# Shaping a minibinder for a YCII-related protein

Our target is a YCII-related domain-containing protein from Croceibacterium.

Here is its sequence: MTKNFVAMVERTEKWDRTKDAFEQEGFAEHAAYMGELERSGMIAMAGLLAESELILFVMRANDIEEVRKAFAADPMQQSGLARLIRLEEAHFRIGAPQRMGG

And here is our starting minibinder: DEEEEEEEARRLMRKAEAFLKIFAEMAEGNPELTKVSEEAVEEVEEAKRSGADREALERLLERMYENMSEPAKSPGEERLVAAFDFAARMILYQ

Predicted starting complex, target first:
Amino acid sequence: MTKNFVAMVERTEKWDRTKDAFEQEGFAEHAAYMGELERSGMIAMAGLLAESELILFVMRANDIEEVRKAFAADPMQQSGLARLIRLEEAHFRIGAPQRMGG
Amino acid sequence: DEEEEEEEARRLMRKAEAFLKIFAEMAEGNPELTKVSEEAVEEVEEAKRSGADREALERLLERMYENMSEPAKSPGEERLVAAFDFAARMILYQ
């Protein structure tokens, strides 16, 4: 049974704030990995929070450990450029993500 | 105003060019994706010279996604196309 999760990711002190995301070490591998998660349906939404610059994710998976493992495999988390700081199951009342094909 | 929009478009074009050069390196060893990537770099350089606006960049990136999706066959090639799609949306929205 697929559930929804909200995750928050922060950029760490290793993130080079003088460069764009495209210029960070390992960006290509990170982008490919995230694209795979989106294509598989695991990422429903993602975006940068404008003031805090935290990255919000809405994830779909069968359980929370599946989501935690997915973030742990992110090349940017493995390199220490990004860190998962919050993850919990969410029950959306309005605007709930829809899954194509179930 | 028009000057701010032109500056934003130039900034977006520079980001797109930087990304496409990185993507071309990732596509090395994939003749069809390399060809599409090289054509895309040339198109962005021409868009910069012609002063293309944001809307032109959106159409260019969308067409490039389509051109790369057609020849991509292996899981590795599909991952590259997915990376392009993800990054292109970052360029357009952030």

Every structure and binding effect we discuss is predicted by computation, and none is measured in a laboratory.

## Round 1: A82G and R89Y

We begin on binder helix 4, where A82 grazes target G35 and R39, and R89 forms a salt bridge with target E38.

The variant's predicted affinity is lower than that of the parent sequence, our best design so far, which we keep. No reliable binding pose emerges. Lost charge pairing or a glycine-loosened helix could be responsible.

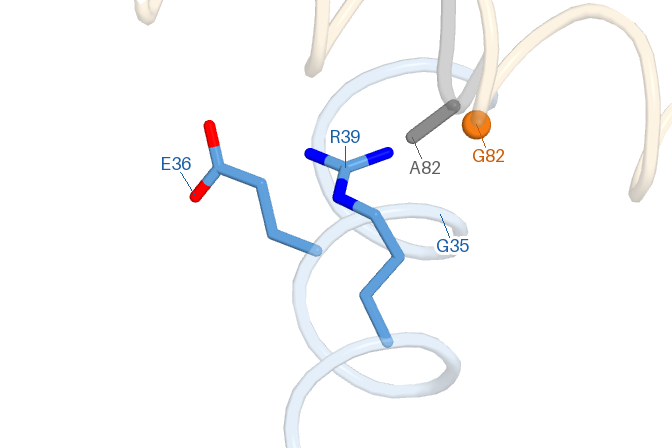
A82G beside target G35, E36 and R39, with the old side chain gray, the new one orange and target residues blue. Here and below, any dashes link polar atoms that lie close in one sampled model; the text follows the consensus of the predictions, so the two can differ.

## Round 2: F19M, I22L and R79M

On binder helix 1, F19 and I22 rest against target F22. On helix 4, R79 brushes target A32 and E36.

In predicted binding, this is neither a clear gain nor a loss, so the parent sequence stays. M19 and L22 still meet target F22, suggesting some tolerance for hydrophobic swaps, and M79 contacts target A32.

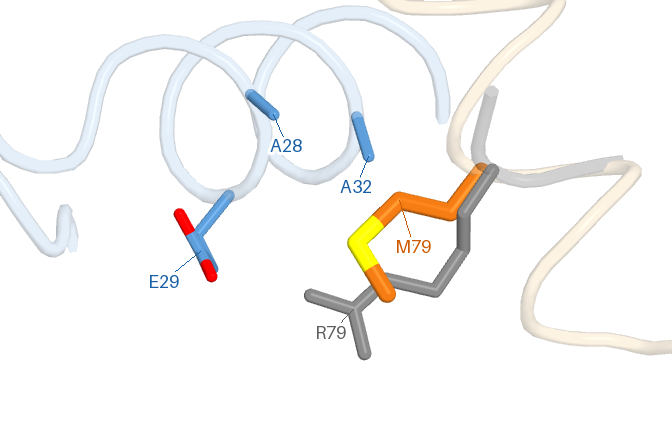
R79M near target A28, E29 and A32, with the old binder overlaid on the new pose.

## Round 3: A82I

Now we change A82 alone, the small residue that just reaches target G35 and R39.

This variant's modelled binding is far stronger, and it becomes the parent sequence. I82 nestles against target A32, G35 and R39, while binder D85 gains a salt bridge to that arginine. Isoleucine probably fills the space over the target's glycine, which has no side chain.

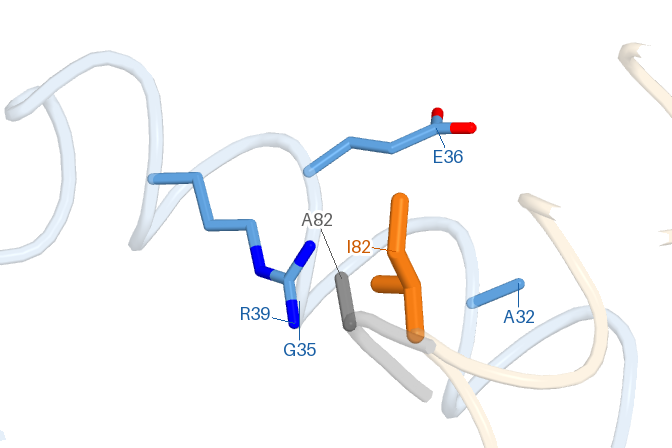
A82I with target A32, G35, E36 and R39.

## Round 4: F19L, A83V and I91R

Binder F19 and I91 both touch target F22, while A83 sits against target A31 and A32.

Predicted binding deteriorates sharply, and we discard the changes. Without a trustworthy pose, we can only suspect that valine crowds a close fit or that arginine disrupts hydrophobic packing.

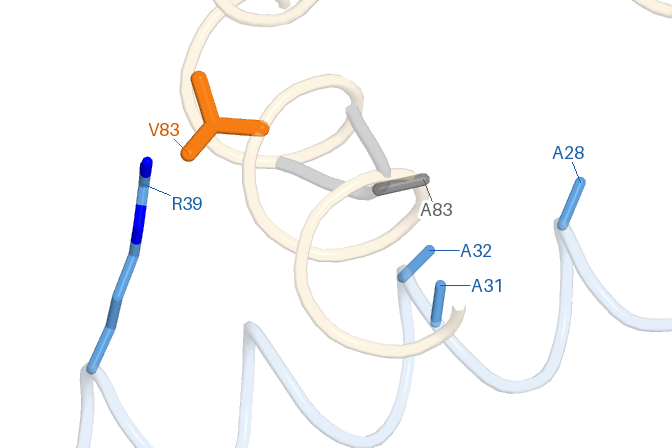
A83V overlaid on the earlier pose, with target A28, A31, A32 and R39.

## Round 5: A18R and M26K

Back on helix 1, A18 contacts target F22 and M26 contacts target A28.

The model gives us improved binding, so both changes enter the parent sequence. Both contacts survive, and R18 adds salt bridges to target D20 and E23, although binder R79 loses its packing against target E36. The new charge pairs are the likely benefit, but neither change is tested alone.

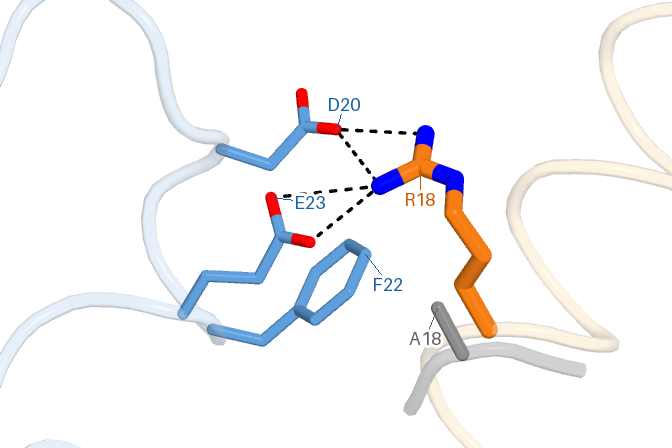
A18R with target D20, F22 and E23.

## Round 6: F19Y, I22K and Y65D

Binder F19 and I22 lie against target F22, and Y65, on helix 3, hydrogen-bonds to target R39.

Computed affinity seems far lower, so we keep the parent sequence. Y19 and K22 still touch target F22, and K22 also touches target E23. But D65 makes no lasting contact, and binder F86 loses target G35. The missing hydrogen bond and extra polarity around the target's ring may both hurt.

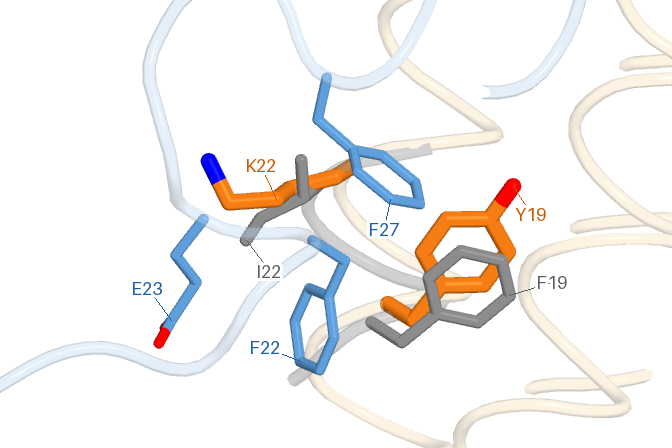
I22K and F19Y with target F22, E23 and F27.

## Round 7: F86H and Q94M

F86, on helix 4, covers target A31, M34 and G35. The binder's terminal Q94 touches target L48.

For predicted binding, this is a large step backward, and we drop it. M94 retains its contact, while H86 keeps target A31 and M34 but loses G35. Polar histidine may suit this nonpolar patch poorly, though M94 could also contribute.

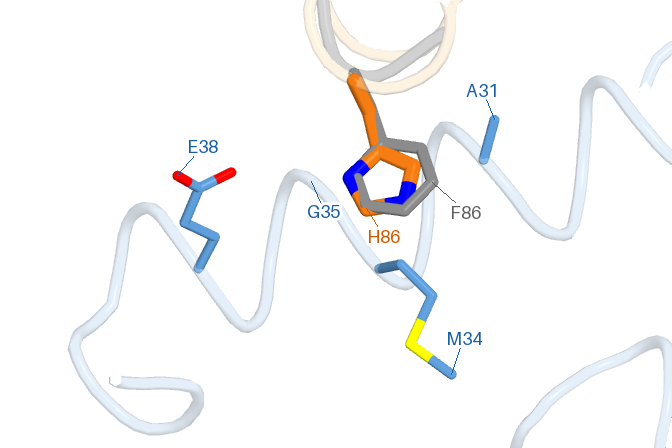
F86H with target A31, M34, G35 and E38.

## Round 8: R18L and I82V

Binder R18 pairs with target D20 and E23 and leans on target F22. I82 currently contacts target A32, G35, E36 and R39.

Here the modelled binding is far weaker, and the parent sequence stands. L18 touches target F22 and E23 without salt bridges, and V82 no longer reaches target E36. Lost charge and reduced bulk are both plausible causes.

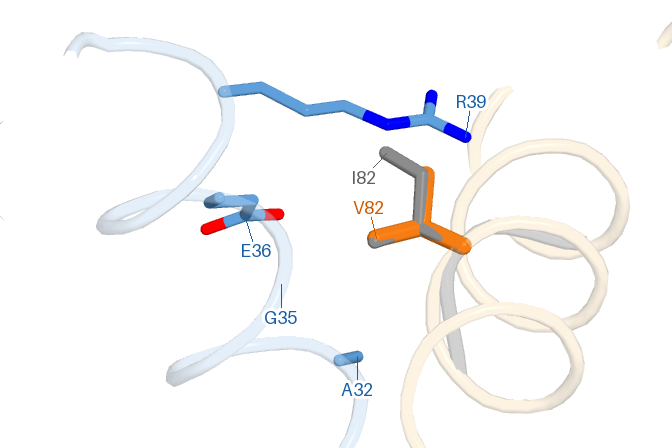
I82V with target A32, G35, E36 and R39.

## Round 9: F19I and F86A

We replace two binder rings: F19, against target F22, and F86, across target A31, M34 and G35.

Predicted binding falls steeply, so neither change stays. I19 keeps its contact, but A86 only skims target A31. Although binder A83 gains target A28, Y65 loses its hydrogen bond and I82 loses target G35 and E36. Removing so much bulk may shift the interface.

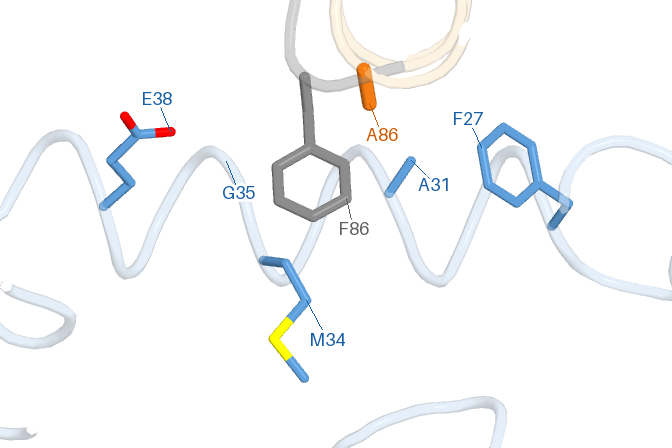
F86A with target F27, A31, M34, G35 and E38.

## Round 10: E70K

Next we reverse a charge on helix 3, where E70 has no stable target contact.

The model reports essentially unaltered binding, and we retain E70. Lysine finds no steady partner either, presumably because it sits outside the interface.

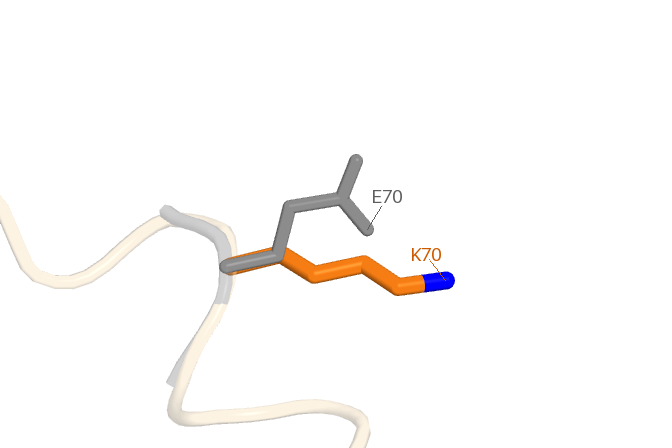
E70K, with no target residue near enough to draw.

## Round 11: R18Q and R79A

Binder R18 bridges target D20 and E23 and touches target F22. R79 rests on target A32 and pairs with target E36.

The variant's expected affinity is far below that of the parent sequence, so both arginines stay. Q18 keeps only target F22, and A79 scarcely reaches target A32. A new salt bridge from binder K26 to target E29 apparently cannot replace those lost.

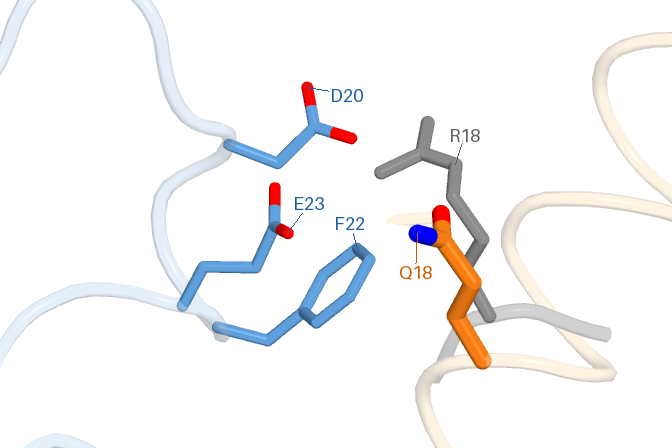
R18Q with target D20, F22 and E23.

## Round 12: N67K

N67, on binder helix 3, makes no persistent contact with the target.

In predicted binding, we come out about even and keep the parent sequence. K67 also lacks a steady contact, which probably explains the indifference.

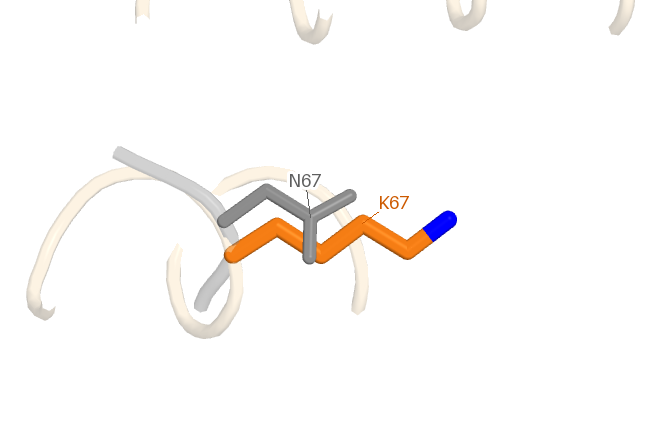
N67K, with no target residue near enough to draw.

## Round 13: K15W

K15, on helix 1, lies against target D20 and F22, forming a salt bridge with the aspartate.

This variant's computed binding is far weaker, so lysine stays. W15 touches only target F22. Because this change comes alone, it suggests that the charge pair matters, though tryptophan's bulk may also interfere.

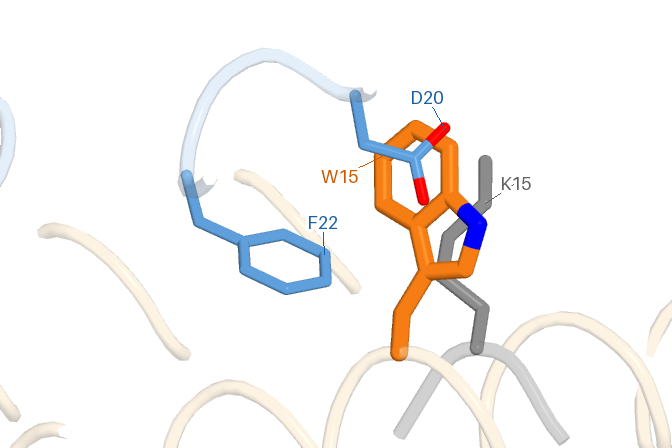
K15W with target D20 and F22.

## Round 14: A83S

We add a hydroxyl to binder A83, which sits against target A31 and A32.

Predicted binding remains about unchanged, and we keep alanine. S83 preserves those contacts and hydrogen-bonds to the backbone of target A28, while binder I82 loses target E36. The bond may merely repay the cost of burying a polar group.

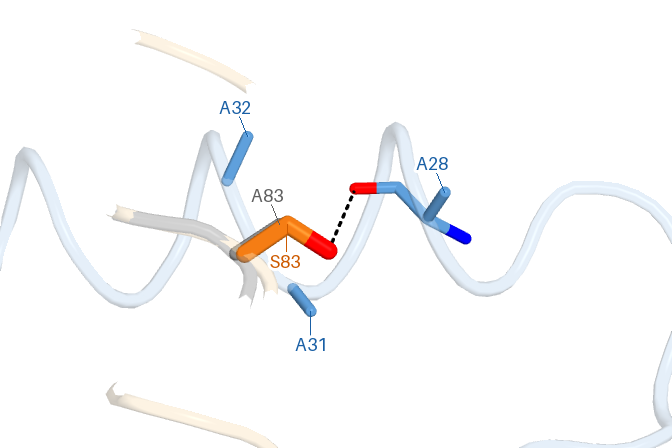
A83S with target A28, A31 and A32.

## Round 15: E3A, F19M and F86V

On helix 1, E3 has no steady target partner and F19 meets target F22. Binder F86 spans target A31, M34 and G35.

The model returns improved binding, and all three changes join the parent sequence. A3 remains unengaged, M19 keeps target F22, and V86 touches only target A31. Binder A83 gains target A28, while I82 loses target E36. Helix 4 may settle differently, but these contacts do not explain the gain or single out a change.

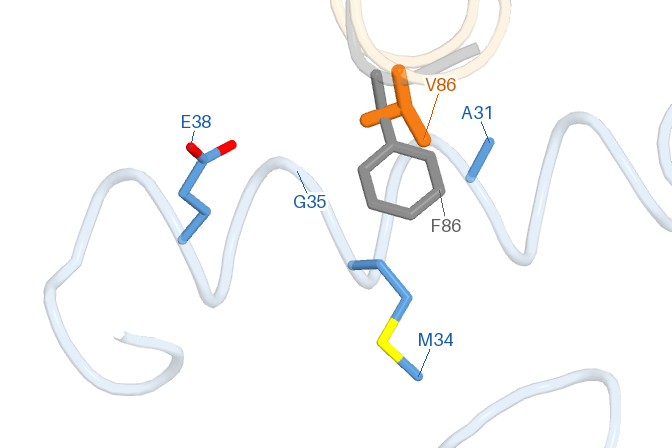
F86V with target A31, M34, G35 and E38.

## Round 16: R89E

We now reverse the charge of binder R89, the salt-bridge partner of target E38.

Predicted affinity appears far lower, and we retain arginine. There is no dependable pose to inspect, but repulsion between two glutamates is a reasonable inference. Round 1 also removes this arginine and likewise yields no clear pose.

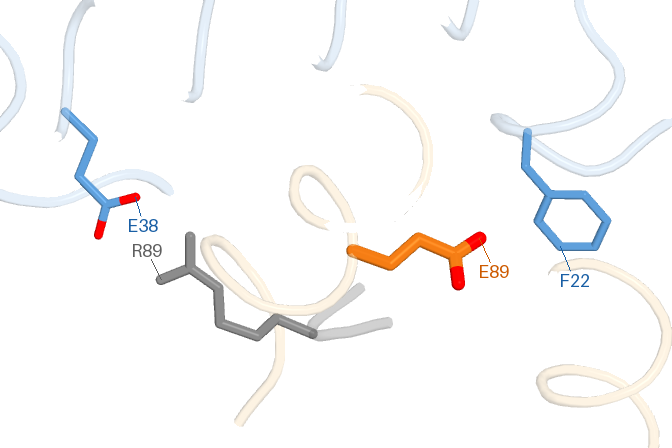
R89E overlaid on the earlier pose, with target F22 and E38.

## Round 17: K15L and R18H

Binder K15 and R18 both touch target F22 and pair with target D20; R18 also pairs with target E23.

For modelled binding, this is a major setback, so the parent sequence holds. Both replacements touch target F22; H18 also hydrogen-bonds to its backbone and contacts target E23, which binder I22 loses. The vanished salt bridges probably outweigh that new bond.

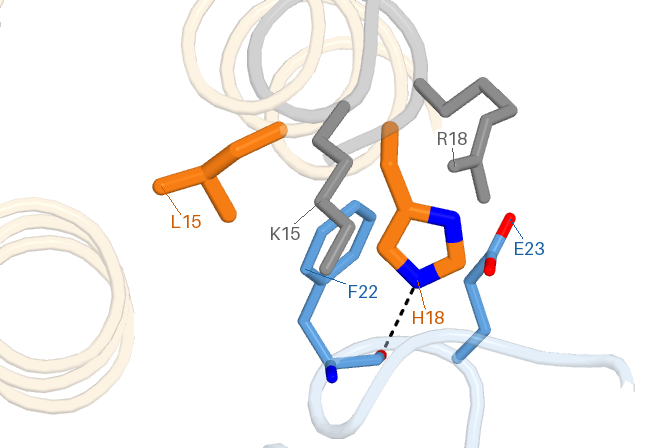
R18H and K15L near target F22 and E23, with the old binder overlaid on the new pose.

## Round 18: E17I, M19F and R79K

On helix 1, E17 lacks a stable contact and M19 touches target F22. Binder R79 rests on target A32 and pairs with target E36.

The variant's predicted binding is weaker, and we set it aside. I17 stays unengaged and F19 meets target F22. K79 keeps the salt bridge but loses target A32, while binder I22 and K26 lose target E23 and A28, respectively. Reduced packing may explain the decline.

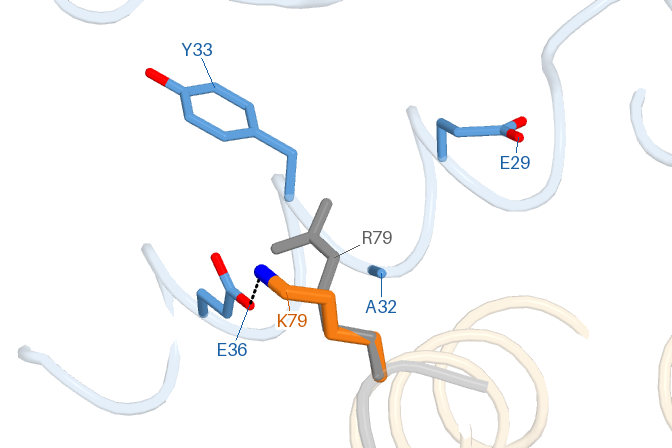
R79K with target E29, A32, Y33 and E36.

## What the target wants

Our best design comes from round 15 and carries E3A, A18R, F19M, M26K, A82I and F86V. Its interface is confidently modelled, and its predicted binding is far stronger than at the start.

Here is its sequence: DEAEEEEEARRLMRKAERMLKIFAEKAEGNPELTKVSEEAVEEVEEAKRSGADREALERLLERMYENMSEPAKSPGEERLVIAFDVAARMILYQ

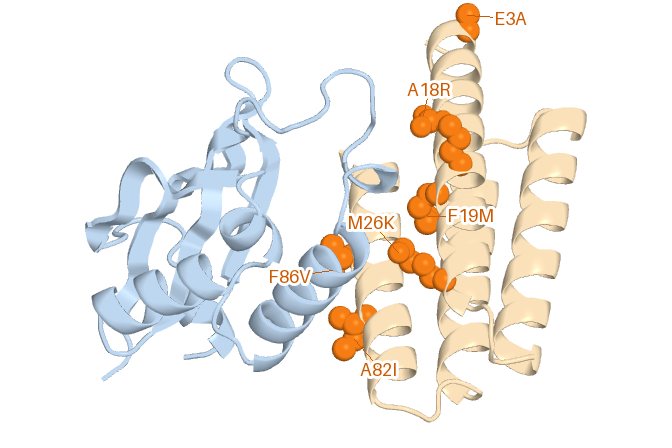
The final complex, with the target pale blue, the binder pale orange and changed side chains as orange spheres.

The predictions favor positive side chains facing the target's acids: binder K15 and R18 at the D20 and E23 patch, R89 at target E38 and, less certainly, R79 at target E36. Target R39 takes binder D85 and Y65 as partners.

They also favor hydrophobic binder residues at 19, 22 and 91 around target F22, with A87 and M90 against target F27. Along the target's helix, isoleucine at binder position 82 gives the clearest gain, while 83 accepts small alanine or serine. Position 86 accommodates phenylalanine or, alongside other changes, valine.

Finally, the predictions discourage removing or reversing the interface's positive charges. On evidence from combined changes, they also warn against histidine or alanine at binder position 86, and against added polarity at 19, 22 and 91.